# Redesigning a nanobody against hydroxyisourate hydrolase

The target was hydroxyisourate hydrolase from Alicyclobacillus.

Target sequence: MGDRDMMSGCITTHILDLAQGLPAGGIEVELWRLVPQREPYRVCKCRTGPDGRPPQPLSEGHAIETGEYEIVLHTKAYYAATGGLFSAETIFPVARVRFHINDPSQHYHIPVLITPSSFTAYRGS

Starting nanobody (each chain numbered sequentially): QVQLVEYGGGSVQAGGYLRLSCVASGSVSSIVFTGWYRQAPGKERELVASINFLGITNYADSVKGRFTISRDNAKNTVYLQMNSLKPEDTAVYYCAAITIRDLDGRYWGQGTQVTVSS

All structures and binding effects described here were predicted by computation, and none was measured.

## CDR3 and the target's Leu16 and Leu113

The first mutant, L103Q in CDR3, ranked worse than the starting design. The binder's Leu103 had rested against the target's Leu16 and Leu113, whereas the glutamine version could not be placed on the target with confidence. A polar amide is probably a poor partner for these leucines, but without a reliable model that remained an inference. Leu103 was kept.

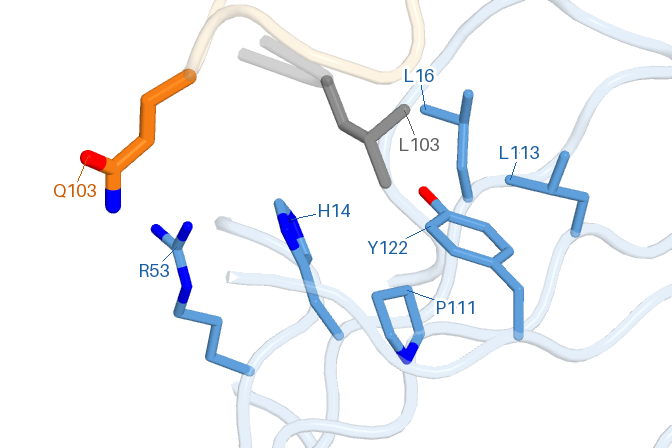
L103Q is overlaid on the earlier design's pose near Leu16 and Leu113, with the old side chain in gray, the new one in orange and target residues in blue. Throughout, dashed lines are the polar contacts of just the one model drawn; some don't hold up in repeat predictions, and the text doesn't count them.

## The CDR contacts with Phe86, Gly21 and Leu18

Made together, N58L in CDR2 and R106K in CDR3 came out far ahead in the prediction. The binder's Leu58 lay against the target's Phe86, as asparagine had, and Lys106 preserved the arginine's hydrogen bond to the backbone of target Gly21. The binder's Asn52 also came into contact with target Leu18. Leucine plausibly suits an aromatic neighbour better than an amide does, although this mutant could not divide the credit between the swaps. Both were carried forward.

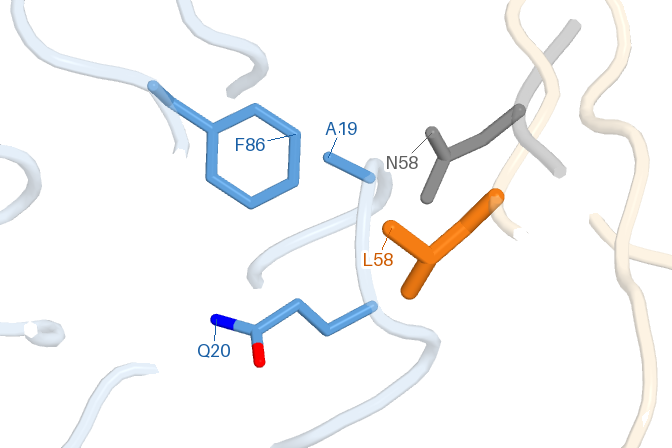
N58L is shown beside the target's Ala19, Gln20 and Phe86.

V32I in CDR1 was predicted to improve binding further. Like valine, the isoleucine touched the target's Leu18 and Leu113. It has the same branched, nonpolar character with an extra carbon, so it may have filled the space against these leucines more completely. This mutant became the best design so far.

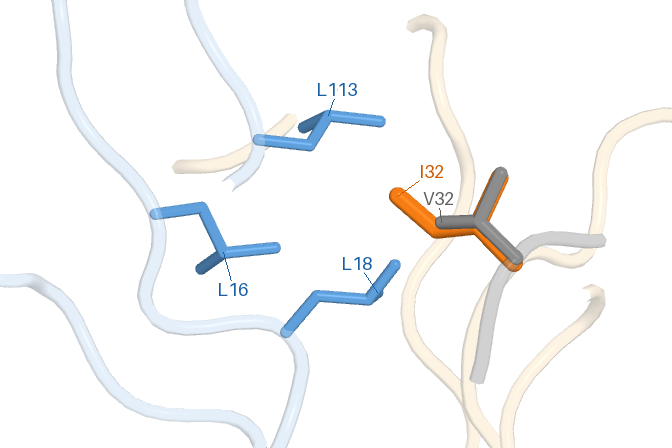
V32I is shown with the target's Leu16, Leu18 and Leu113.

Reversing an earlier CDR3 swap with K106R gave a mutant that scored below the best design so far. Either side chain donated a hydrogen bond to the backbone of target Gly21, so the contacts did not explain the difference. The comparison did show that lysine was favored in its own right in this background, and Lys106 stayed.

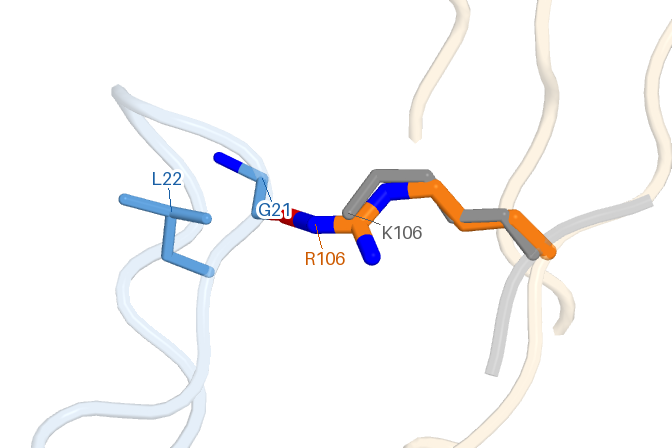
K106R is shown next to the target's Gly21 and Leu22.

F53Y in CDR2 left the ranking essentially unchanged. The ring still leaned on the target's Leu18, and its new hydroxyl formed a hydrogen bond with target Thr120, while the binder's Phe33 lost contact with Leu18. An interfacial hydrogen bond often just replaces one to water, which may be why this one brought no clear gain. Phe53 was retained.

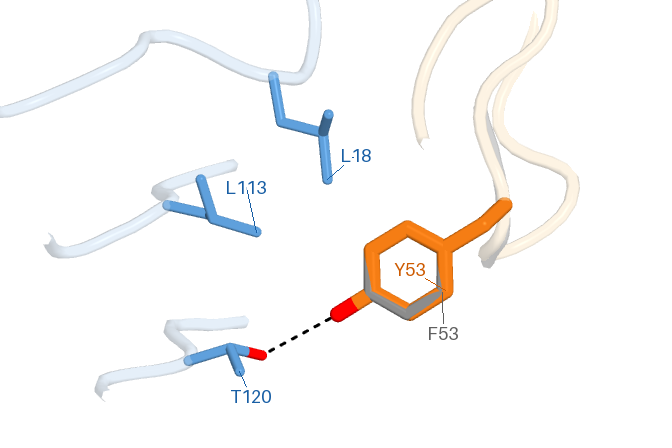
F53Y is shown among the target's Leu18, Leu113 and Thr120.

## CDR3 near His14 and Arg53

With L103S, the nanobody was expected to be a much weaker binder. In the best design so far, Leu103 touched the target's His14, Leu16 and Leu113. Serine made a hydrogen bond to His14 but gave up the packing, and contacts between binder Leu58 and target Gln20, and between binder Ile98 and target Leu16, also disappeared. As with glutamine, a polar group apparently could not substitute for leucine's hydrocarbon surface. The swap was dropped.

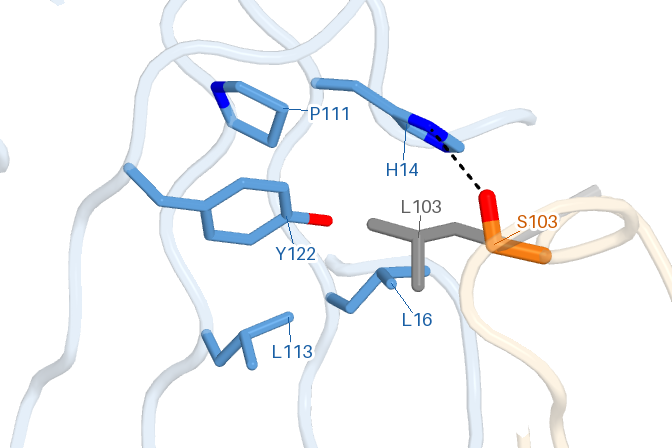
L103S is shown with the target's His14, Leu16 and Leu113.

At the neighbouring position, D104F ranked far worse than the best design so far. The binder's Asp104 had formed a salt bridge with the target's Arg53. Phenylalanine lay against Arg53 and His14 instead, but had no negative charge to offer the arginine. The charge pair seemed to be worth more than the added packing, and Asp104 remained.

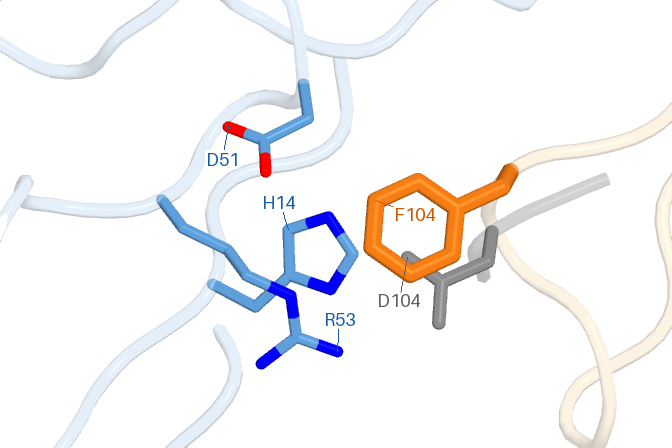
D104F is shown near the target's His14, Asp51 and Arg53.

## CDR2 around Leu18

The CDR2 swap L54R was predicted to impair binding severely. Leu54 had only brushed the target's Leu18, Thr115 and Ser118, and arginine kept just a faint contact with Ser118. Such light contacts did not account for so large an effect, although a long, charged side chain may be hard to accommodate beside a nonpolar patch. Leucine was kept.

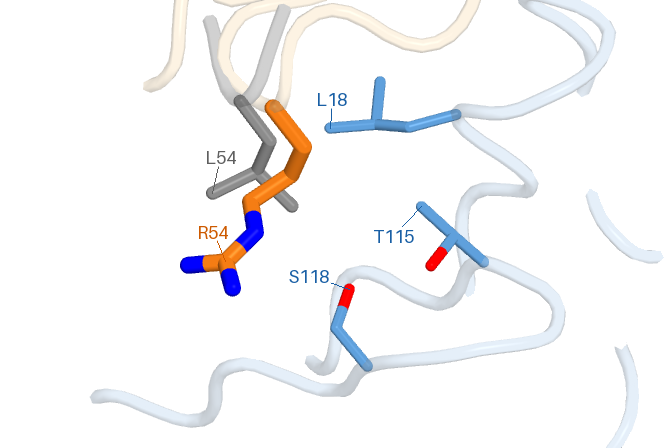
L54R is shown with the target's Leu18, Thr115 and Ser118.

Nearby, N52I scored above the best design so far. Asn52 had both touched the target's Leu18 and hydrogen bonded to its backbone, while isoleucine kept only the packing. The surrounding contacts shifted as well. The binder's framework residue Leu47 reached target Gln20, its Ser50 formed a hydrogen bond to the backbone of target Ala19, and its Phe53 met target Thr120.

In exchange, binder Ile56 lost its packing against target Thr115, binder Leu58 left target Gln20, and binder Ile100 lost its backbone hydrogen bond to target Tyr122. A closer nonpolar fit around Leu18, together with the new contacts, may have outweighed these losses. Ile52 was carried forward.

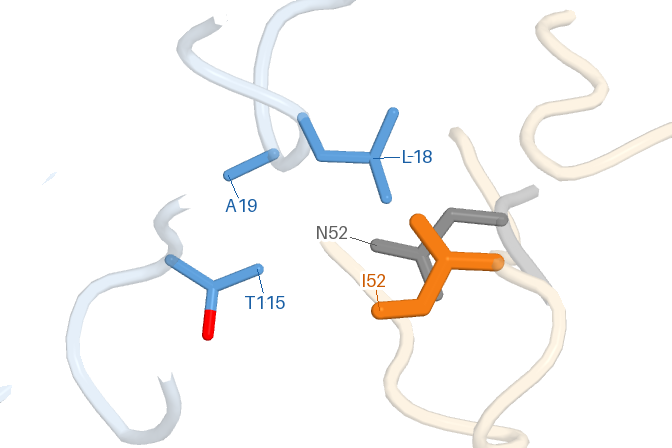
N52I is shown beside the target's Leu18, Ala19 and Thr115.

Exchanging that residue for its isomer, I52L, put the mutant far behind in the prediction. Leucine still touched the target's Leu18, and the Ile100 backbone bond to target Tyr122 returned. However, binder Phe33 lost contact with target Gln20, and the bond from binder Ser50 to target Ala19 vanished. Hydrophobicity alone was evidently not enough at position 52. Isoleucine branches closer to the backbone, and that shape may have held its neighbours in better positions, so it stayed.

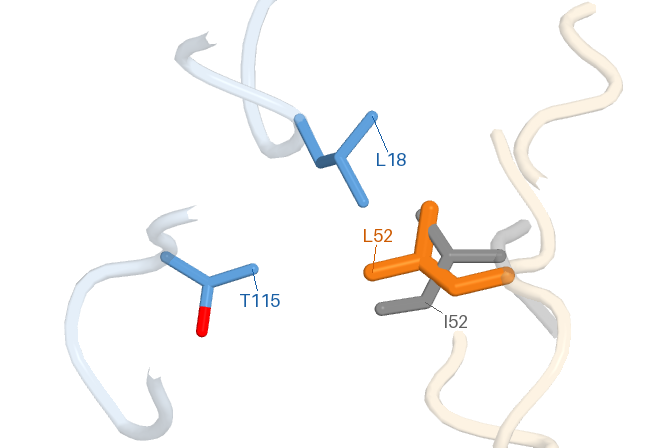
I52L is shown with the target's Leu18 and Thr115.

## CDR1 and CDR3 beside Tyr122

A mutant combining I32W in CDR1 with I100Y in CDR3 ranked far worse than the best design so far. Ile32 had touched the target's Leu18 and Leu113, whereas tryptophan left Leu18 and lay against Leu113 and Tyr122. At position 100, isoleucine's packing against target Tyr122 gave way to a backbone hydrogen bond with the same residue. The large rings may have fitted poorly where compact side chains had served, but neither swap was tested alone. Both were discarded.

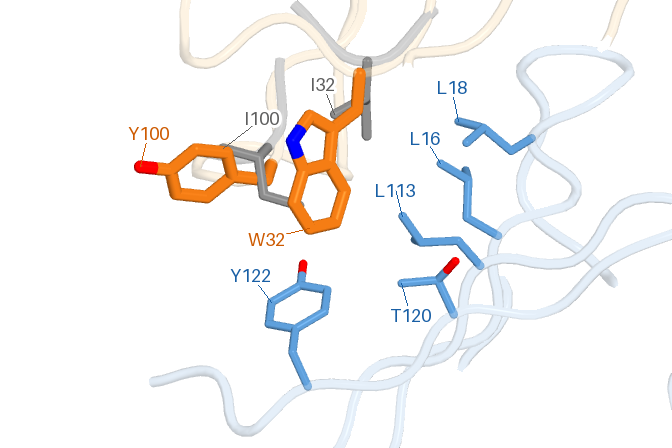
I32W and I100Y are shown with the target's Leu18, Leu113 and Tyr122.

## CDR2 along Thr115 to Thr120

I56S in CDR2 came out about level with the best design so far. Ile56 had only grazed the target's Thr115, Ser117 and Ser118, and serine made no consistent contact with the target. The backbone bond from binder Ile100 to target Tyr122 reappeared. Position 56 therefore seemed to contribute little, and with no clear gain the design kept Ile56.

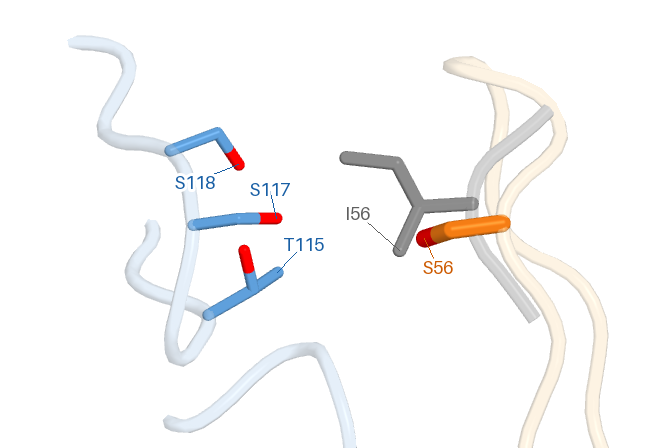
I56S is shown near the target's Thr115, Ser117 and Ser118.

The paired CDR2 swaps F53Q and I56T were expected to give a weaker binder. Phe53 had covered the target's Leu18 and Thr120, while Ile56 had lain at the margin. Neither replacement held a lasting contact with the target, though the Ile100 backbone bond again formed. Since position 56 had tolerated serine, losing the ring at 53 was the likelier cause, but the pair could not establish that. Neither swap was adopted.

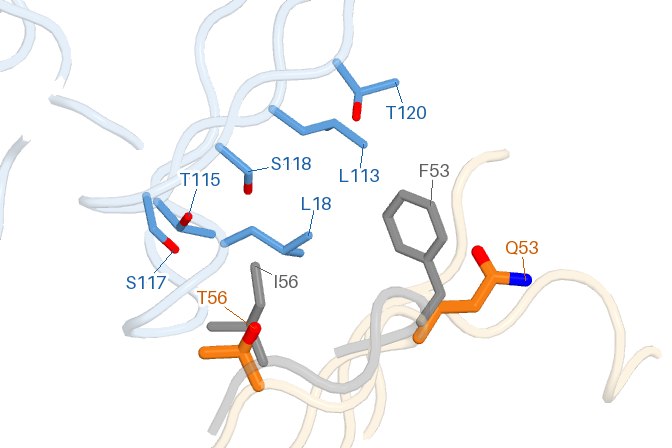
F53Q and I56T are shown with the target's Leu18, Thr115, Ser118 and Thr120.

## The contacts at Leu113 and Ala19

The CDR3 mutant L103Y scored far below the best design so far. Leucine had rested on the target's Leu113, but tyrosine instead lay against target His14 and Pro111 and hydrogen bonded to His109. Binder Phe53 gained contact with Leu113 and the Ile100 backbone bond returned, while binder Ser50 lost its bond to target Ala19. Like the serine before it, tyrosine found a polar partner but abandoned Leu113, suggesting that leucine's fit there mattered more. Leu103 was retained.

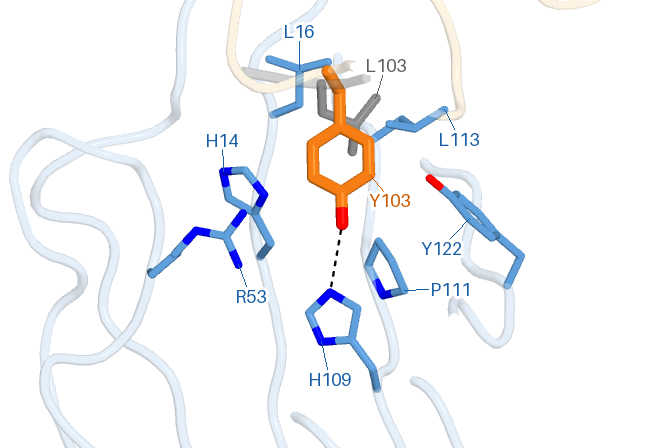
L103Y is shown among the target's His14, His109, Pro111 and Leu113.

S50I in CDR2 was predicted to impair binding greatly. Ser50 had hydrogen bonded to the backbone of the target's Ala19, and the mutant yielded no trustworthy model of the complex. Isoleucine lacks the hydroxyl for that bond and may also have been too bulky, though the uncertain structure left the cause open. Serine stayed.

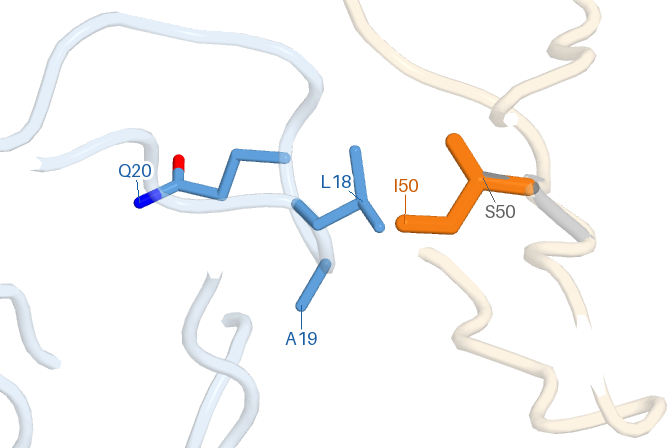
S50I is overlaid on the earlier design's pose near the target's Leu18, Ala19 and Gln20.

## The complete interface

The best design overall carried V32I, N52I, N58L and R106K. It ranked far better than the starting nanobody, and its interface was predicted with confidence.

Final sequence: QVQLVEYGGGSVQAGGYLRLSCVASGSVSSIIFTGWYRQAPGKERELVASIIFLGITLYADSVKGRFTISRDNAKNTVYLQMNSLKPEDTAVYYCAAITIRDLDGKYWGQGTQVTVSS

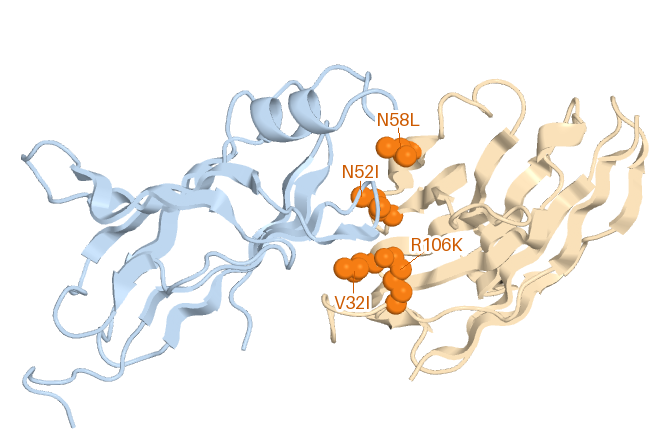
The whole final complex is shown with the target in pale blue, the binder in pale orange and the side chains that differ from the start as orange spheres.

## What this target wants from a binder

The predictions favored closely fitted nonpolar side chains over the target's Leu16, Leu18 and Leu113. On the binder, that meant isoleucine at 32 and 52, leucine at 103 and an aromatic ring, phenylalanine or tyrosine, at 53. Binder Phe33 and Ile98 extended the packing to target Gly21, while binder Leu47, Leu58 and Ile100 met target Gln20, Phe86 and Tyr122, respectively. The individual contributions of these supporting residues were not isolated.

Around this patch, the predictions favored specific polar partners on the binder: a small hydroxyl at 50 for the backbone of target Ala19, an acid at 104 for target Arg53, and lysine over arginine at 106 for the backbone of target Gly21. Position 56 tolerated serine.

They disfavored glutamine, serine or tyrosine at 103, leucine at 52, arginine at 54, isoleucine at 50, phenylalanine at 104, and large rings introduced together at 32 and 100. An added hydrogen bond was no guide to improvement by itself, and the higher-ranked designs preserved both the fit against the target's leucines and the salt bridge.